Client: My target is the probable chemoreceptor glutamine deamidase CheD from Gammaproteobacteria: MRKPVGAAEVILAPGDVSFATQPTRLRTLLGSCVAITFWHPQRHIGGMCHFMLPARARHAQPLDGRYADEALEVLLRHARANGTRAEDYQVKLFGGGEMFPGQPPTLPMQDVARQNVRAALALAEHHHLKLIAQDLGSTGYRTIMFDLWNGNVWVRHKPMGILRDNA

The starting design is a 66-residue minibinder: NPVKGVEKMYEDPELRSKLIKAKKYYNKKEYDKFLEKLKIIAKEASDKEDKMALAETLSLIAVALA

Where does it sit?

Consultant: Its third helix lies across a largely hydrophobic target surface that includes Leu29, Met52, Leu53, Met99, Phe100, Val112 and Tyr141. Its second helix and N-terminal loop also make contact. Every structure and outcome here is a computed prediction, with no lab measurement behind it.

Client: After Glu11Val, does the binder hold the target more or less avidly?

Consultant: Apparently neither; predicted binding is unchanged. This binder loop position makes no steady target contact with either side chain, so the starting design remains the current lead.

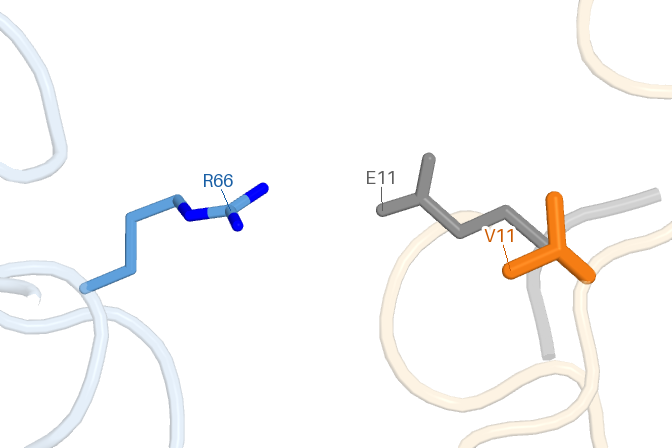
Glu11Val is shown with target Arg66, with the old side chain gray, the new one orange and the target blue. The close-ups each come from a single predicted structure, whose polar contacts are dashed; the discussion ignores those that don't recur across predictions.

Client: Should Lys39Glu go into affinity maturation?

Consultant: It's optional; modelled binding seems unaffected, so Lys39 stays. Both side chains rest against target Phe100 from the second helix, suggesting that this contact depends little on charge.

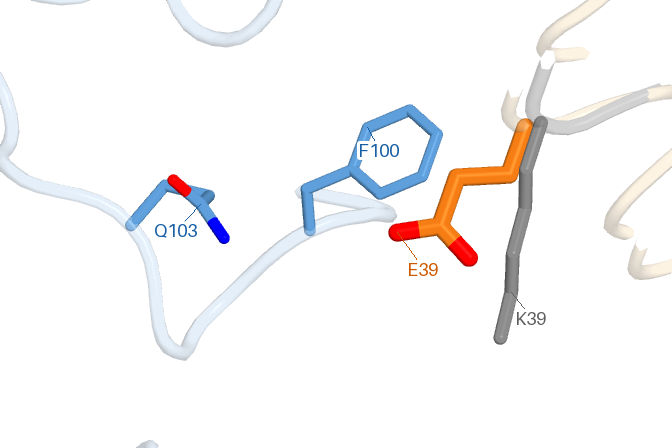
Lys39Glu is shown with target Phe100 and Gln103.

Client: Would Met9Phe be preferred over the current lead?

Consultant: Yes, it is predicted to bind better and becomes the current lead. In the binder's N-terminal loop, methionine only grazes target Tyr67, whereas phenylalanine lies against target Arg66. An aromatic face can suit arginine's flat, charged end. However, the binder also shifts and loses contacts made by its Asn1 and Pro2, so the ring's contact may be only part of the explanation.

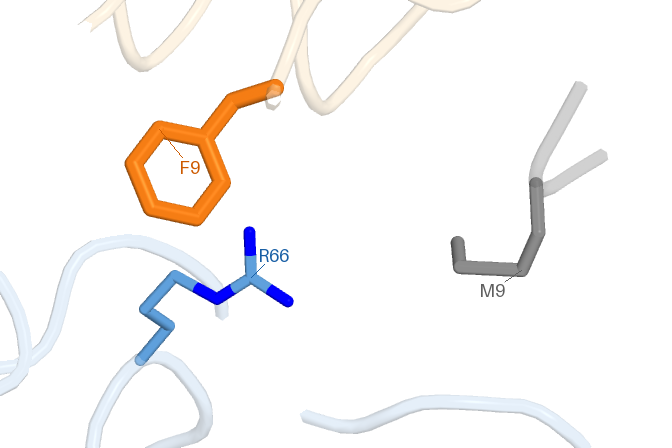
Met9Phe is shown with target Arg66, with the old binder laid onto the new pose.

Client: What does Leu58Gly do to binding?

Consultant: It weakens predicted binding. Leucine in the third helix meets target Ser32 and Val112, while glycine merely brushes target Met99, and the binder shifts. Removing the side chain probably leaves a gap, and glycine may also loosen the helix.

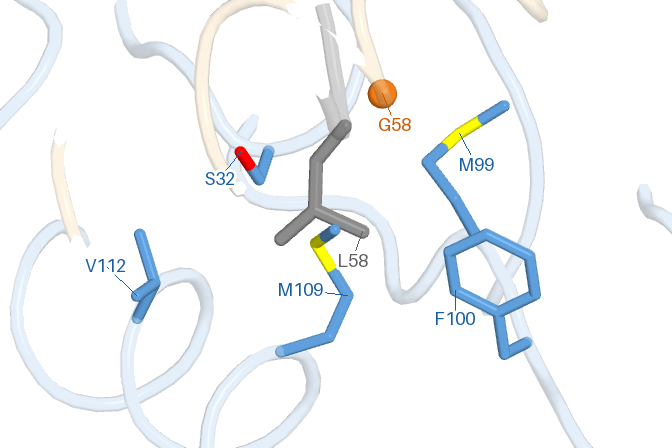
Leu58Gly is shown with target Ser32, Met99, Phe100, Met109 and Val112.

Client: Is binding tighter or looser after Ala55Pro?

Consultant: Looser, the prediction suggests. Alanine nestles against target Met52 and Leu53; proline keeps Leu53 but trades Met52 for Val112. Binder Lys51 and Met52 lose contacts too. Proline lacks a backbone amide hydrogen and may distort this part of the third helix.

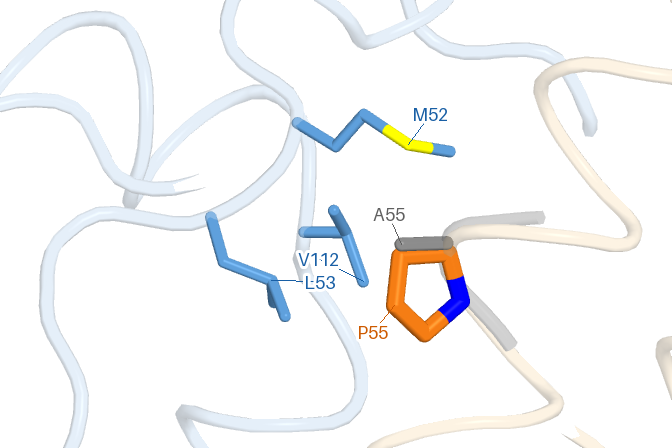
Ala55Pro is shown with target Met52, Leu53 and Val112.

Client: Does Leu54Ile belong in affinity maturation?

Consultant: It's optional; computed binding is about the same, so Leu54 stays. Isoleucine at this third-helix position touches target Val112 more lightly than leucine does. New contacts elsewhere, including binder Ala42 against target Phe100, may compensate.

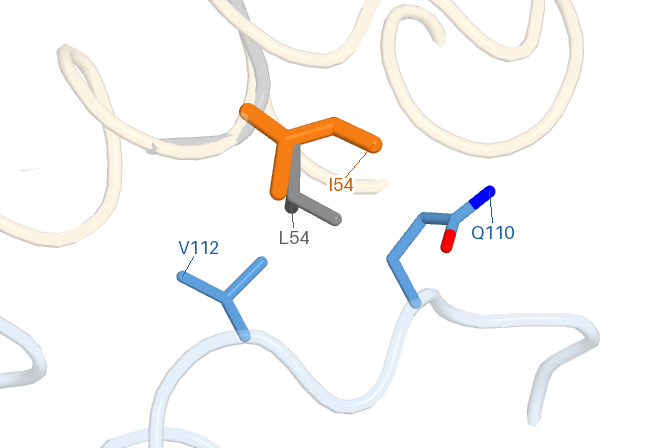
Leu54Ile is shown with target Gln110 and Val112.

Client: Would you choose Lys51Asp over the current lead?

Consultant: No, the current lead is predicted to bind far better. Both residues touch target Leu53 from early in the third helix, so the contacts don't explain the drop. A short, negatively charged side chain may be costly beside that hydrophobic residue, whereas lysine carries its charge on a long hydrocarbon stem.

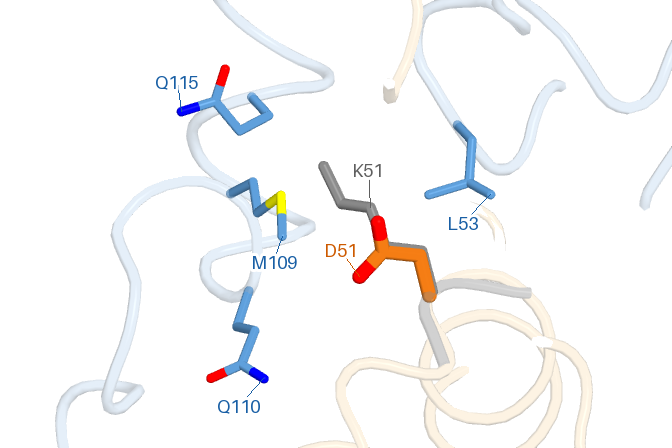
Lys51Asp is shown with target Leu53, Met109, Gln110 and Gln115.

Client: How does the binder mutation Met52Ile affect binding?

Consultant: Predicted binding holds steady, and methionine stays. It reaches from the third helix to target Leu53, Arg66 and Tyr67, while isoleucine only skims Leu53 and Tyr67. That closer packing appears dispensable.

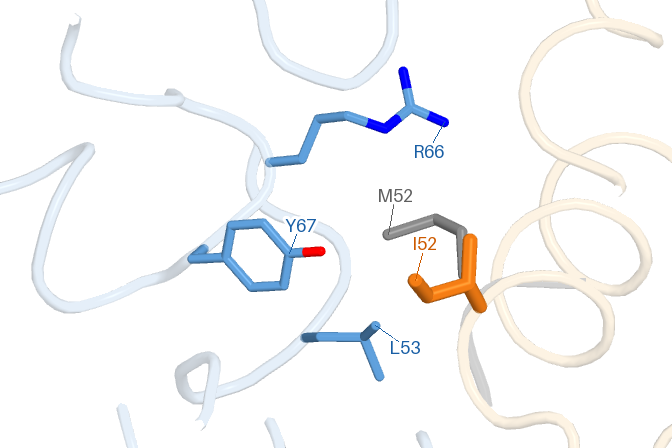
Binder Met52Ile is shown with target Leu53, Arg66 and Tyr67.

Client: With Ser59Pro, does the design bind more or less avidly?

Consultant: Far less avidly, according to the prediction. Serine lightly touches target Pro14, Cys33 and Met52. Proline sits more firmly against the first two, but the binder shifts and its Lys51 leaves target Leu53. Disruption in the middle of the third helix probably outweighs any local gain.

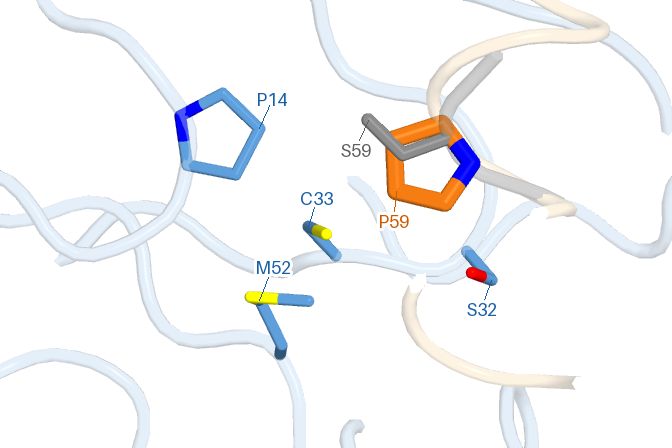
Ser59Pro is shown with target Pro14, Ser32, Cys33 and Met52.

Client: Should Glu56Ala be carried into maturation?

Consultant: Yes; it boosts predicted binding, making Met9Phe + Glu56Ala the current lead. Glutamate in the third helix presses against target Met52, which alanine hardly reaches. Binder Phe9 and Met52 now both meet that methionine, and binder Ala42 gains target Phe100. Removing a charge from this hydrophobic patch plausibly lets its neighbours settle in, and alanine also favors helices.

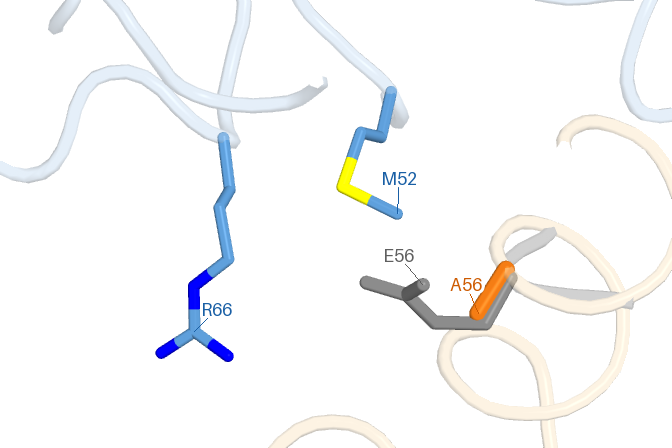
Glu56Ala is shown with target Met52 and Arg66.

Client: Is Lys39His preferable for engaging the target?

Consultant: No; neither design is expected to bind better, so Lys39 stays. Histidine keeps lysine's contact with target Phe100, as glutamate does. Binder Ser46 loses its hydrogen bonding to target Gln110 without evident cost.

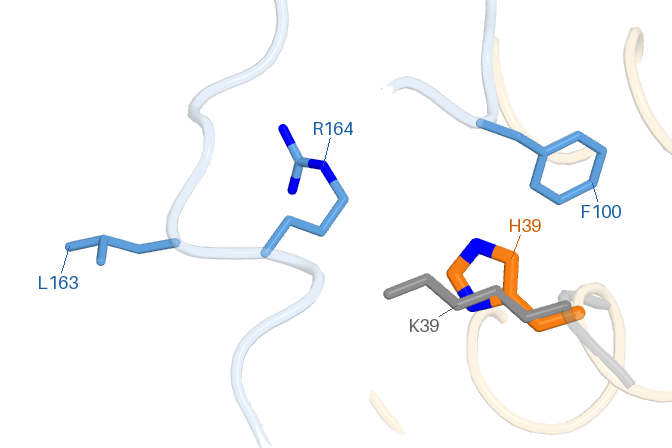
Lys39His is shown with target Phe100, Leu163 and Arg164.

Client: What happens to binding with Ser46Ala?

Consultant: Nothing notable in the prediction, so serine stays. From the second helix, it hydrogen-bonds to target Gln110 and rests against it. Alanine keeps only the packing. Those bonds may add little because water can satisfy the same polar groups.

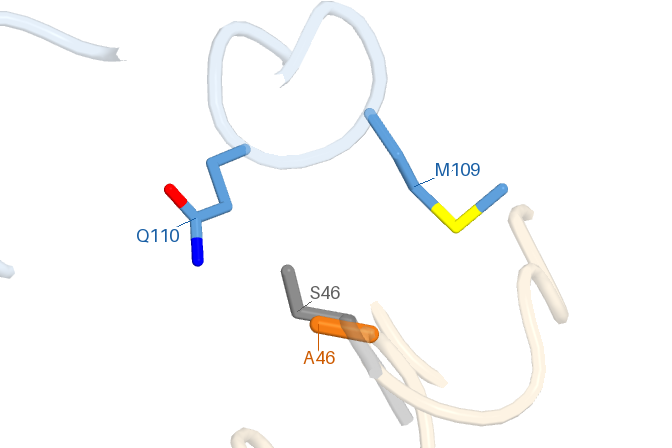
Ser46Ala is shown with target Met109 and Gln110.

Client: Does Asp32Pro make binding stronger or weaker?

Consultant: Apparently neither; modelled binding looks unchanged, and Asp32 stays. Neither residue makes steady target contact from this second-helix position. Proline may be tolerated here because it lies outside the binding face.

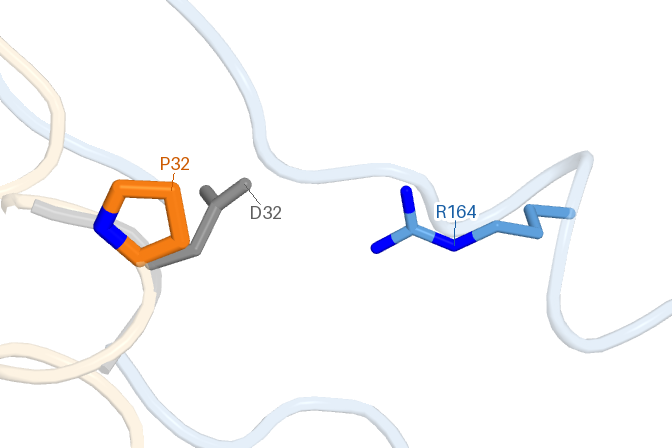
Asp32Pro is shown with target Arg164.

Client: Is Lys51Ile worth including in maturation?

Consultant: It's optional; predicted binding seems unaffected, so lysine stays. Isoleucine retains target Leu53 and Met109 and adds Gln110, while binder Glu49 loses target Met109. Positive charge therefore seems unnecessary here, and aspartate's penalty more likely reflects its negative charge or scant hydrophobic surface.

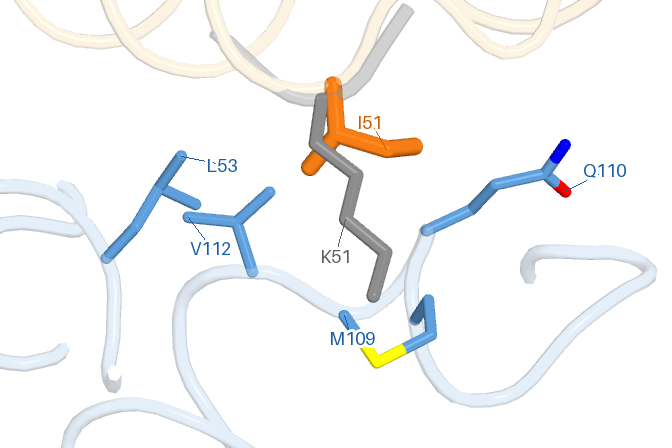
Lys51Ile is shown with target Leu53, Met109, Gln110 and Val112.

Client: Would Phe9Tyr be favored over the current lead?

Consultant: No; neither is predicted to bind better, so Phe9 stays. Tyrosine keeps the contacts with target Met52 and Arg66, touches target Pro14 and hydrogen-bonds to its backbone. Binder Ser46 meanwhile loses a backbone hydrogen bond to target Gln110. The shared aromatic ring is probably what matters.

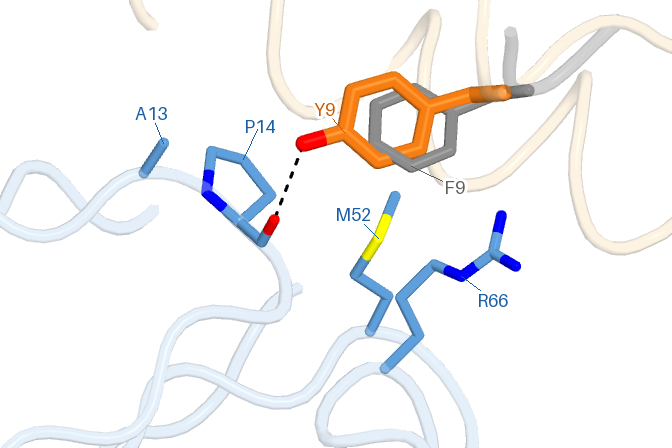
Phe9Tyr is shown with target Ala13, Pro14, Met52 and Arg66.

Client: What effect does Ala62Phe have on binding?

Consultant: It greatly weakens predicted binding. Alanine in the third helix fits against target Leu29; phenylalanine instead meets target Gly31, Met99, Gly140 and Tyr141. Binder Lys39 and Ala42 both lose target Phe100, and binder Ser46 loses a backbone hydrogen bond. The ring may act as a wedge, gaining local contacts at the second helix's expense.

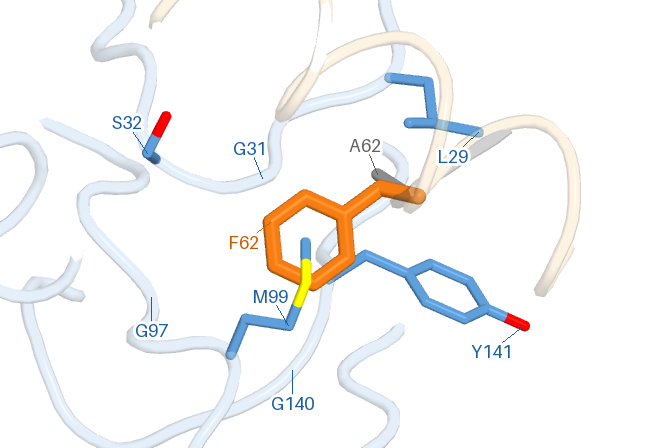
Ala62Phe is shown with target Leu29, Gly31, Met99, Gly140 and Tyr141.

Client: Which design comes out best overall?

Consultant: Met9Phe + Glu56Ala, which has a confidently modelled interface and is predicted to bind far better than the start. Its sequence is: NPVKGVEKFYEDPELRSKLIKAKKYYNKKEYDKFLEKLKIIAKEASDKEDKMALAATLSLIAVALA

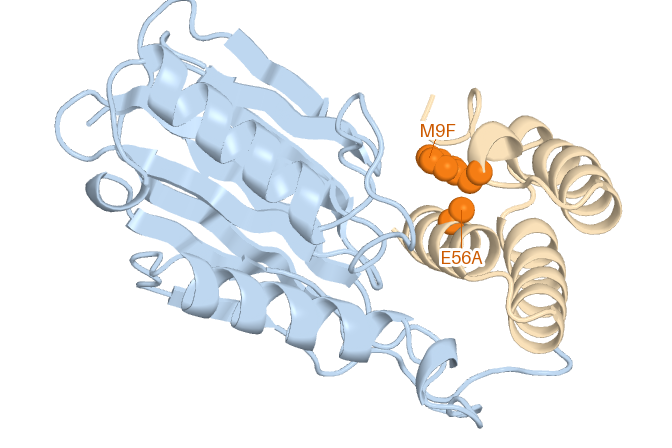
The final complex is shown with the target pale blue, the binder pale orange and the Met9Phe + Glu56Ala side chains as orange spheres.

Client: So what does this target want from a binder?

Consultant: The predictions favor an unbroken third helix with a hydrophobic face. Binder Leu58 sits centrally, against target Ser32, Met99, Phe100 and Val112, with binder Met52, Leu54 and Ala55 nearby. Binder Ile61, Val63, Leu65 and Ala66 extend that face, though no mutation tests them.

They also favor an aromatic ring at binder position 9, beside target Met52 and Arg66, and small alanines at binder positions 56 and 62. There is latitude at 39 and 46, and isoleucine is tolerated at 51, 52 and 54. They disfavor glycine at 58, proline at 55 or 59, aspartate at 51, glutamate at 56 and a bulky ring at 62.